# Nanobody design against a HicB-like antitoxin

The target is a HicB-like antitoxin of toxin-antitoxin system domain-containing protein from Rhodospirillales.

Target sequence: MAARYYPAILEKSSTGFGVHFPDLDGCTSAGETMEQAAANAEEALALHLSGMRKDGDRIPEPTPLDQVRADPDVTEAARILVRADLPAGRCAST

Starting nanobody, numbered sequentially along the chain: QVQLVESGGGLVQPGRSLRLSCAASGYISRHYGMAWYRQAPGKQRELVASIYFGDVTLYADSVKGRFTISRDNGKNTVYLQMNSLKPEDTAVYYCNVIGSGYWGQGTQVTVSS

Predicted complex (target, then binder):
């Protein structure tokens, strides 16, 4: 297993907080609080990456957090790093 | 390339129900976060409902208790059940893959007598 850290954007909504990952379209989590949304993001990321590996998809390298561009249409509440553990042997480059 | 197709819109009387569907095709994970937005003429587009990883759902205050977002992970399809419809729900409804530029063309919902 190799650890990687993906940037995630927390945005405030009228009923809670949403999370999305700039490197991973459709990878999301949410919660009523920032803490809940962040905790859910770890599970969401792991499952999203697992699905990509099963499909044979190339896993994107994380964008460094300080290089993530702001989206003017998003009311950004926070930026966080979310850890993922990737198996070294299952999707080896061959 | 993800393609999104909304369906289920129509003209209904106040107090009635409609169910919108959003079928996703192309490359997506079955765990993709999905959202419904709406835009009425002359108004800004607004978020209506979202479904995130783990089936966590969020709703706009104006629809909470009346609308329910759900999905069928096996079909990559997201639904919006709209109950107790009001004239102010009249809009074009769009679905979206959260965090992406993937939007459908929209489906019209009109609530009037």
């Amino acid at each position: 297993m190799a650890a990687r850290y993906y940037p995630a954007i927390l945005e405030k909504s009228s009923t809670g907080f949403g999370v999305h990952f700039p490197d991973l379209d459709g990878c999301t989590s949410a919660g009523e609080t920032m803490e809940q949304a962040a905790a859910n993001a770890e599970e969401a990321l792991a499952l999203h990456l697992s699905g990509m590996r099963k499909d044979g998809d190339r896993i994107p390298e994380p964008t460094p957090l300080d290089q993530v561009r702001a989206d003017p249409d998003v009311t950004e509440a926070a930026r966080i790093l979310v850890r993922a553990d990737l198996p070294a042997g299952r999707c080896a480059s061959t | 390339q993800v393609q999104l197709v909304e369906s289920g819109g129509g003209l209904v009387q106040p107090g009635r129900s409609l169910r919108l569907s959003c079928a996703a095709s192309g490359y997506i994970s079955r765990h993709y976060g999905m959202a419904w937005y709406r835009q009425a003429p002359g108004k800004q587009r607004e978020l209506v409902a979202s479904i995130y990883f783990g089936d966590v759902t969020l709703y706009a205050d104006s629809v909470k208790g009346r609308f329910t977002i759900s999905r069928d992970n096996g079909k990559n399809t997201v639904y919006l059940q709209m109950n107790s419809l009001k004239p102010e729900d009249t809009a074009v409804y769009y679905c979206n893959v959260i965090g992406s530029g993937y939007w459908g063309q929209g489906t019209q919902v009109t609530v009037s007598s």

All structures and outcomes here are computed by a prediction model, not measured, and real binding may differ.

## CDR3 and the target's Asp25–Gly26 loop

The first variant, Val97Asn, changes a CDR3 residue that only grazes the target's Gly26. It is predicted to bind more weakly than the starting design, which remains the incumbent, the best design so far. The model cannot place the variant on the target with confidence. So light a contact explains little, but a polar amide may support the base of CDR3 less well than a branched hydrophobic side chain.

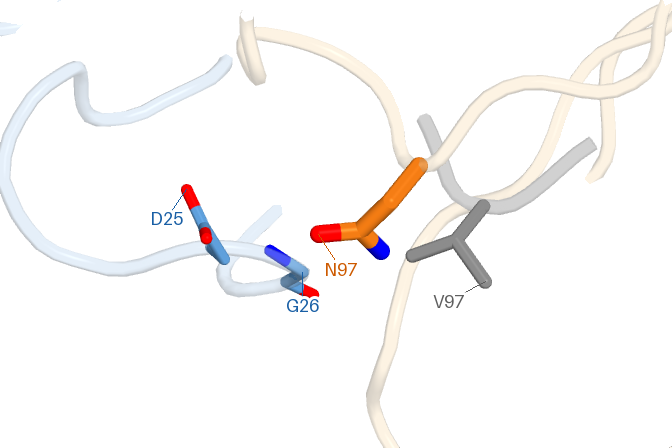
Val97Asn beside target Asp25 and Gly26, with the old side chain in gray, the new one in orange and the target's residues in blue. In every panel, a dashed line is a polar contact in that particular model; the description keeps to bonds found in a majority of the models.

Ser100Leu replaces a small polar CDR3 residue that rests against the target's Asp25. The mutation is expected to reduce affinity, and no reliable pose emerges. A bulky hydrocarbon is probably a poor neighbor for a carboxylate, since it displaces water without offering a hydrogen bond.

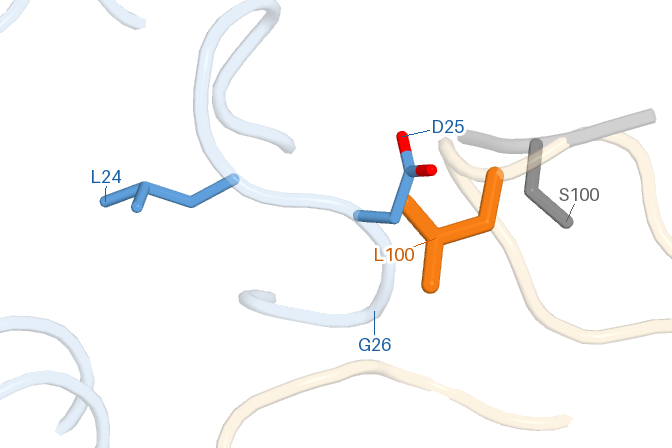
Ser100Leu, laid onto the incumbent's pose, near target Leu24, Asp25 and Gly26.

Gly99Asp adds an acidic side chain where the nanobody brushes the target's His20 and Asp25. This variant is a poorer predicted binder, with an uncertain position on the target. The new negative charge may be repelled by target Asp25.

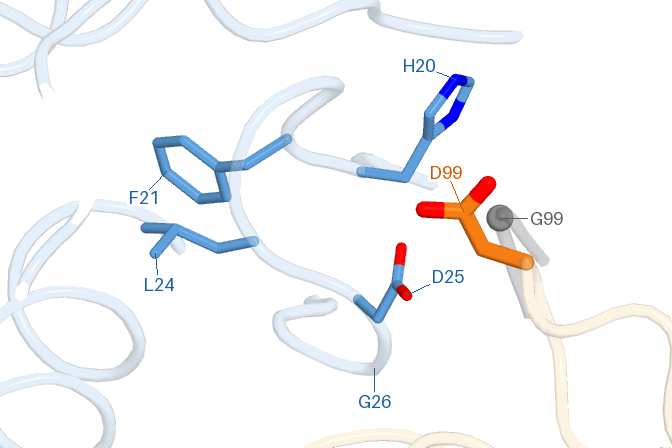
Gly99Asp with target His20, Phe21, Leu24, Asp25 and Gly26.

Ser100Gly removes the side chain that lies against the target's Asp25. Predicted binding is essentially unchanged, and the incumbent stays. The glycine keeps only a faint contact with Asp25. Taken with the leucine result, this suggests that the serine contributes little and that small size matters more here than a hydroxyl.

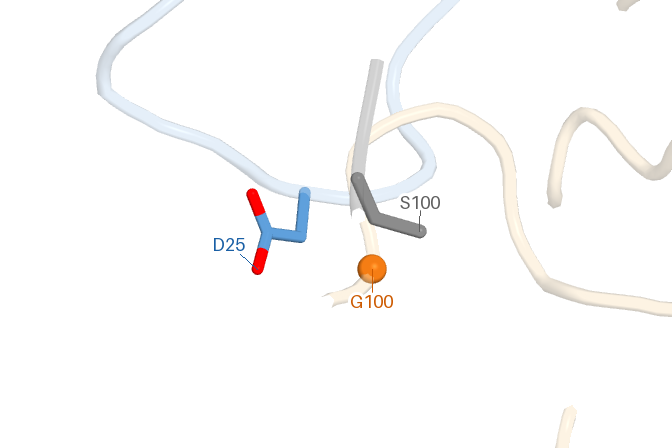
Ser100Gly next to target Asp25.

## The CDR loops and the target's strands

One variant combines Tyr27Ile, Tyr52Ser, Tyr59Asp and Ile98Phe. The nanobody's Tyr27 and Tyr59 have no steady target contact, while its Tyr52 lies across target Gly18, Thr28, Ser29 and Ala30. Its Ile98 packs against target Thr28 and forms a backbone hydrogen bond with Gly26. The combination is predicted to be harmful, and the model finds no dependable binding mode. Losing the Tyr52 ring, which covers a flat patch of small residues, is a plausible cause, though no mutation is tested alone.

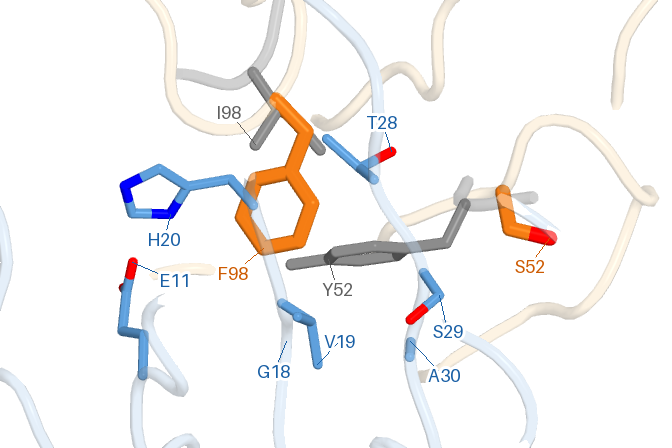
Ile98Phe and Tyr52Ser with target Glu11, Gly18, Val19, His20 and Thr28 to Ala30.

Tyr32Trp, Tyr52Asp, Leu58Ser and Ser100Arg also come together. In the incumbent, Tyr32 rests on target Gly26 and His48, Tyr52 covers the strand patch, Leu58 meets target Ser13, and Ser100 meets target Asp25. Predicted binding is reduced, leaving no trustworthy pose to inspect. The variant trades CDR2 packing groups for small polar ones while adding bulk in CDR1 and CDR3, and any of these changes could be responsible.

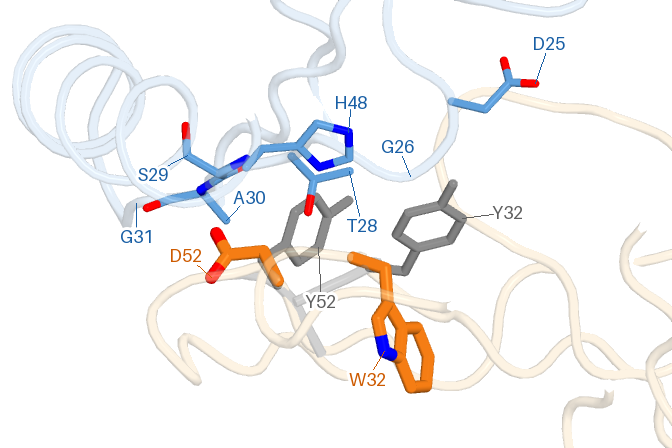
Tyr52Asp and Tyr32Trp, overlaid on the incumbent's pose, with target Asp25, Gly26, Thr28 to Gly31 and His48.

Leu58Arg changes only the CDR2 leucine that packs against the target's Ser13. The variant is predicted to bind more weakly, and its placement is unresolved. A compact hydrophobic side chain seems to suit this edge of the strands better than a long charged one that needs water or an acidic partner.

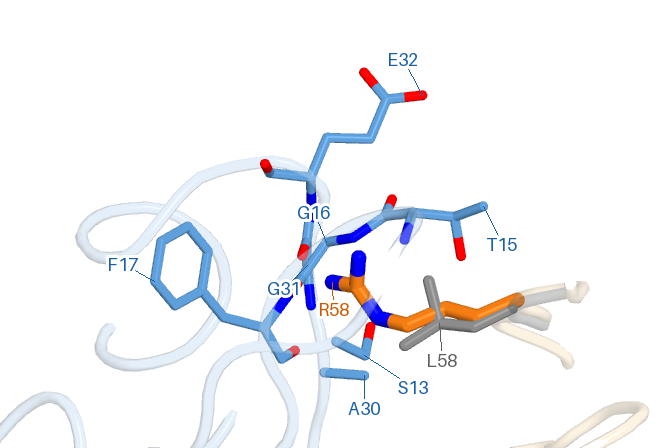
Leu58Arg, overlaid on the incumbent's pose, near target Ser13, Thr15 to Phe17 and Ala30 to Glu32.

The next variant carries Tyr27Arg, Tyr32Asn, Thr57Ala and Gly99Arg. The nanobody's Tyr27 and Thr57 make no lasting contact, its Tyr32 packs against target Gly26 and His48, and its Gly99 skims target His20 and Asp25. Together the mutations are expected to enhance affinity, and this variant becomes the incumbent.

The pose shifts. Arg27 forms salt bridges with target Asp55 and Asp57, while Arg99 pairs with target Glu11 and lies along His20 and Thr28. Asn32 hydrogen-bonds to the backbone of target Gly26, and Ala57 still has no steady partner. The nanobody's Gly33 and Ile98 lose their backbone hydrogen bonds to Gly26, and its Tyr52 leaves target Gly18. Matching arginines to separate acidic patches probably outweighs these losses, but the credit belongs to the set as a whole.

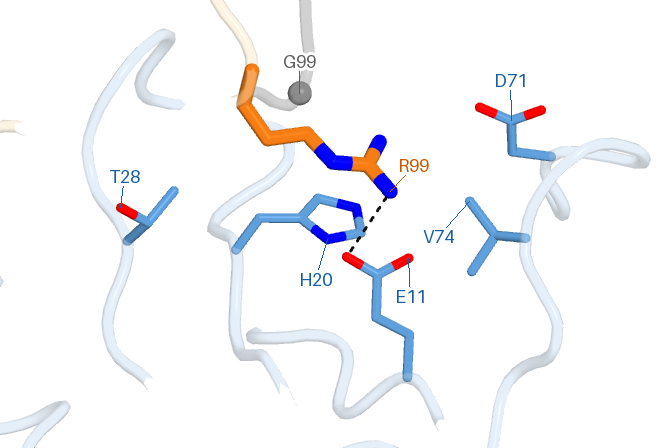
Gly99Arg with target Glu11, His20, Thr28, Asp71 and Val74.

## Around CDR2 and the target's Thr15

Tyr59Gly strips the ring from a CDR2 residue that now lightly touches the target's Thr15. The mutation is predicted to be harmful, and the complex is no longer modelled with confidence. That marginal contact hardly accounts for the result. Glycine may instead loosen the nanobody strand that presents the neighboring Leu58.

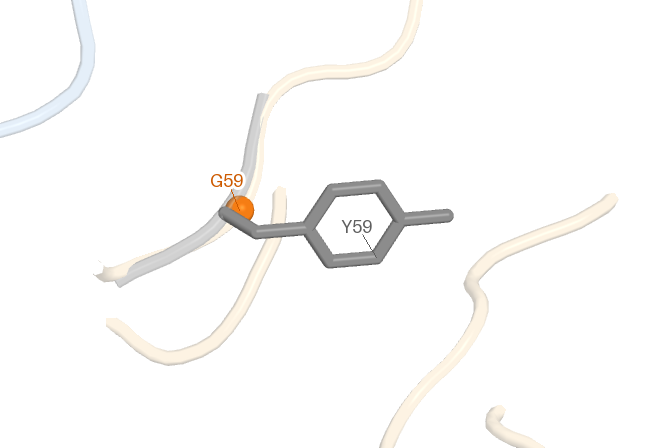
Tyr59Gly, laid onto the incumbent's pose, with no target residue close enough to be drawn.

Arg27Thr, Phe53Tyr, Leu58Pro and Tyr59Ser are tried as a group. In the incumbent, Arg27 bridges to target Asp55 and Asp57, and Phe53 packs against target Glu43 and Leu47. Leu58 sits on target Thr15, Gly16 and Ala30, with Tyr59 just reaching Thr15. This variant is a far poorer predicted binder and has no credible pose. Threonine cannot make the salt bridges, and proline may distort the CDR2 strand, but their effects cannot be separated from those of the other mutations.

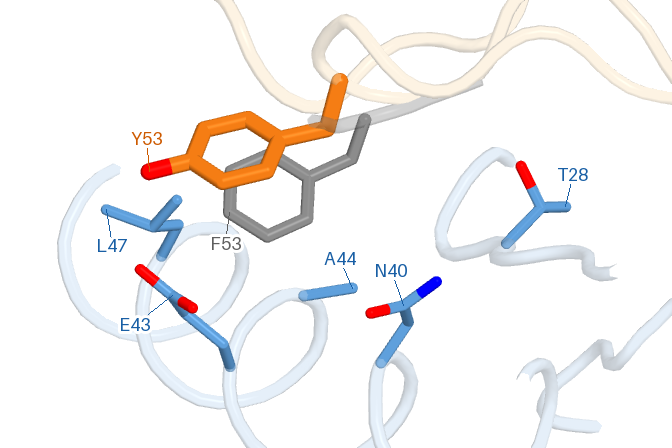
Phe53Tyr, laid onto the incumbent's pose, with target Thr28, Asn40, Glu43, Ala44 and Leu47.

## Contacts around the target's Gly26 and Thr28

Asn32Ser shortens the CDR1 side chain that hydrogen-bonds to the backbone of target Gly26. It is expected to reduce affinity, and the model does not settle on a pose. Serine can also donate a hydrogen bond, but it may be too short to reach the target backbone from here.

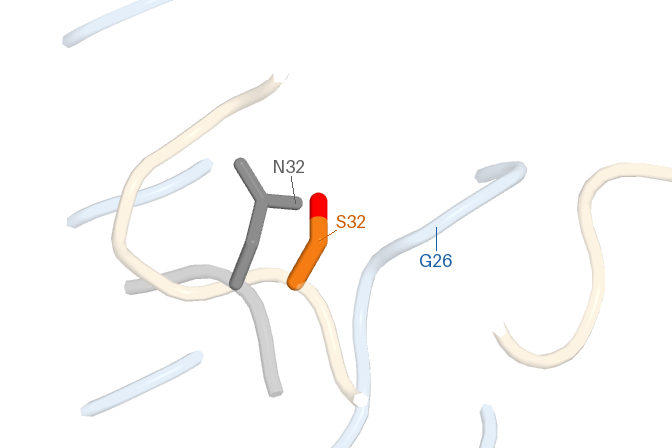
Asn32Ser beside target Gly26.

Ile98Pro alters a CDR3 residue that, since the pose shifted, makes only glancing contact with target Gly26 and Thr28. The variant is predicted to bind much more tightly and takes over as the incumbent.

Proline touches the same residues just as lightly, and the gains appear in CDR1. The nanobody's His31 now packs against target Gly26 and hydrogen-bonds to its backbone, while Asn32 bonds to the backbone of target Thr28. Nanobody Leu58 loses its packing on target Thr15. Proline restricts backbone rotation, so it may hold CDR3 in a shape that lets CDR1 settle against the target.

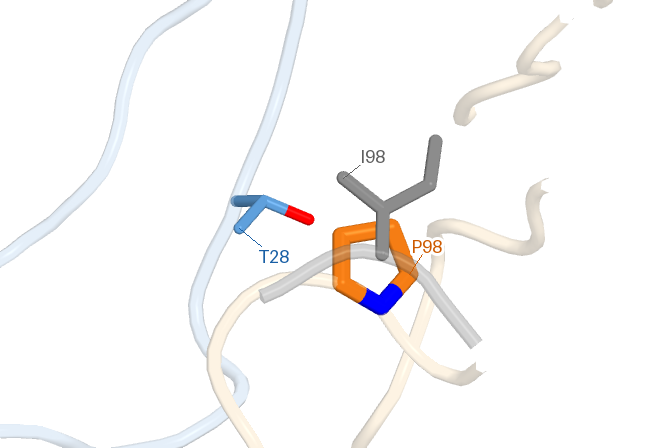
Ile98Pro next to target Thr28.

## CDR2 near the target's Thr15

Ala57Leu enlarges a CDR2 residue that is only just in contact with the target's Thr15. Predicted binding is sharply reduced, and no convincing complex is found. The contacts do not explain so large an effect. The position has accommodated both threonine and alanine, so the larger leucine may crowd its surroundings or change the shape of CDR2.

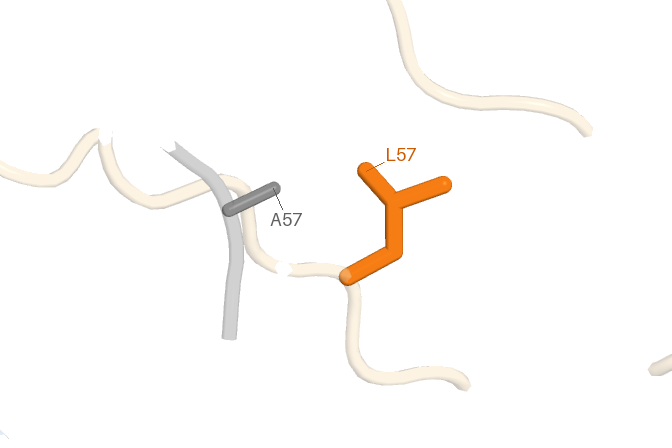
Ala57Leu, with no target residue near enough to be shown.

## The target's helical face and the interface rim

His31Tyr replaces the CDR1 histidine that packs against target Gly26 and hydrogen-bonds to its backbone. The mutation is predicted to be helpful and is carried forward in the new incumbent. Tyr31 gives up the hydrogen bond but packs against both Gly26 and the target's helical His48. The larger ring probably spans the space between loop and helix better, and glycine, having no side chain, lets it lie close.

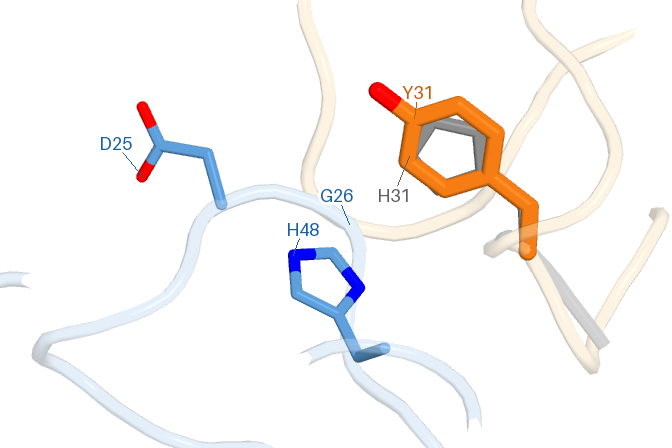
His31Tyr with target Asp25, Gly26 and His48.

Phe53His swaps the CDR2 ring resting on target Leu47 for a smaller, more polar one. It is predicted to be harmless but brings no gain, so phenylalanine stays. His53 loses the Leu47 packing and only brushes target Glu43, which suggests that this hydrophobic contact contributes little in the current pose.

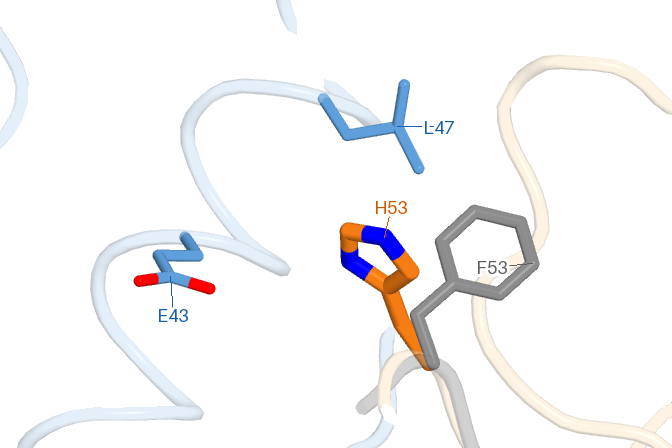
Phe53His near target Glu43 and Leu47.

Arg30Ser truncates a CDR1 side chain that runs along target His48, Gly51 and Met52 and forms salt bridges with Asp55 and Asp57. The variant is predicted to bind more weakly. Ser30 makes only slight contact with target Leu47, His48 and Gly51. The nanobody's Arg27 picks up a salt bridge to Asp55, apparently without making up the loss. Arginine seems to do two jobs at position 30, packing along the helix with its stem and reaching the acids with its tip.

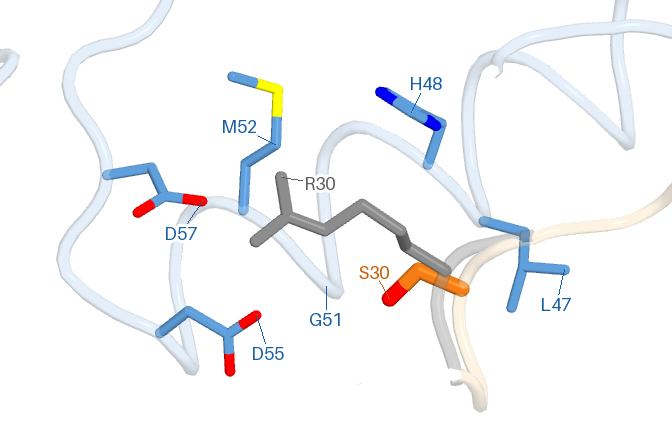
Arg30Ser with target Leu47, His48, Gly51, Met52, Asp55 and Asp57.

Gly101Asn adds a side chain at a CDR3 position with no steady target contact. Predicted binding is about the same, and the incumbent is kept. The asparagine finds no regular partner either, so it probably faces solvent.

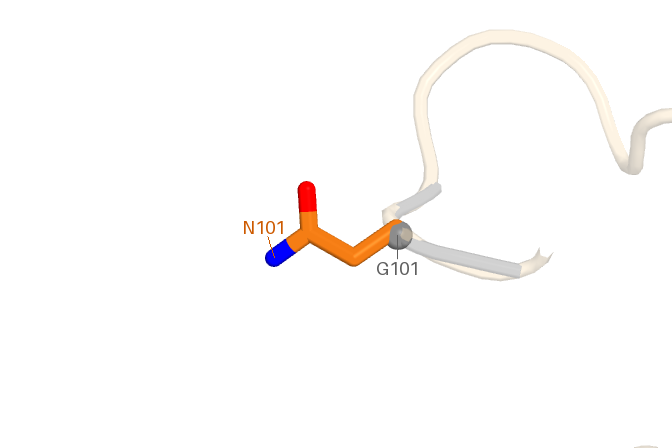
Gly101Asn, with no target residue within drawing distance.

Tyr31Ser removes the CDR1 ring that lies against target Gly26 and His48. The result is a poorer predicted binder, so tyrosine is retained. Ser31 forms a backbone hydrogen bond with target Thr28, packs against Leu47 and His48, and hydrogen-bonds to His48. Elsewhere, nanobody Arg27 gains a salt bridge to target Asp57, Asn32 bonds to the backbone of target Gly26, and Gly33 bonds through its backbone to target Thr28.

However, the nanobody's Arg30 loses its packing on target His48, Gly51 and Met52. CDR1 appears to rearrange without the ring, and the new polar contacts seem not to repay the lost packing.

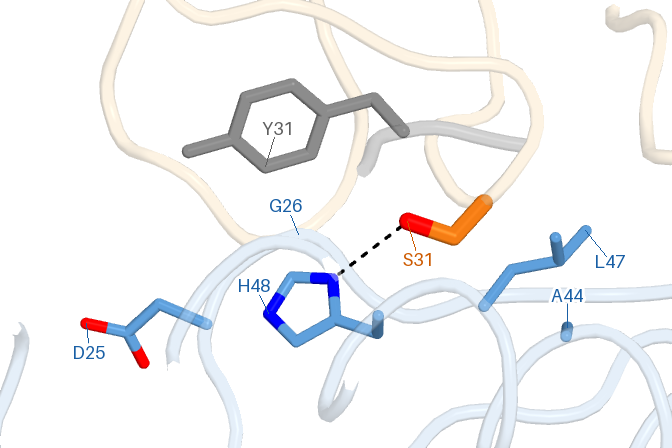
Tyr31Ser with target Asp25, Gly26, Ala44, Leu47 and His48.

## What the target wants from a binder

The best design overall carries Tyr27Arg, His31Tyr, Tyr32Asn, Thr57Ala, Ile98Pro and Gly99Arg. It is predicted to bind much more tightly than the starting nanobody, and its interface is modelled with confidence.

Final sequence: QVQLVESGGGLVQPGRSLRLSCAASGRISRYNGMAWYRQAPGKQRELVASIYFGDVALYADSVKGRFTISRDNGKNTVYLQMNSLKPEDTAVYYCNVPRSGYWGQGTQVTVSS

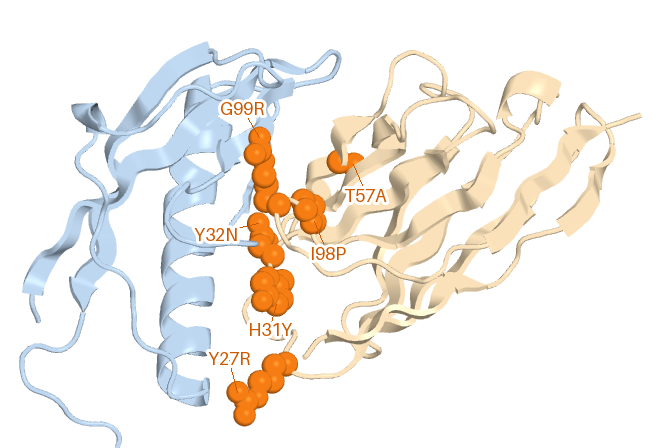
The final complex, with the target in pale blue, the nanobody in pale orange and the side chains that differ from the start as orange spheres.

The predictions favor arginines facing the target's acidic patches. Nanobody Arg30 packs along the helix and pairs with target Asp55 and Asp57, with Arg27 also resting on Asp55. Nanobody Arg99 pairs with target Glu11 and Asp71, packs against His20 and Thr28, and makes a backbone hydrogen bond with Gly26. Of these arginines, only Arg30 is tested by a mutation of its own.

Between those patches, the predictions favor tyrosine at nanobody position 31, against target Gly26 and His48, and asparagine at 32, which reaches the backbone of target Thr28 and packs against Ala44. Proline at 98 gives a large predicted gain with little direct contact, probably by shaping CDR3.

On the target's strands, the favored design keeps aromatic and hydrophobic CDR2 side chains: Tyr52 over target Thr28 to Ala30, Val56 on Ala30 and Gly31, and Leu58 on Gly16 and Ala30. The backbone of nanobody Tyr59 and the framework residues Asp61 and Lys64 meet the target's Ser14–Thr15 loop.

Histidine at nanobody position 53, glycine at 100 and asparagine at 101 each appear tolerated in the design where they are tried. The predictions argue against serine at 30, 31 or 32, leucine at 57 or 100, arginine at 58, glycine at 59, asparagine at 97 and aspartate at 99.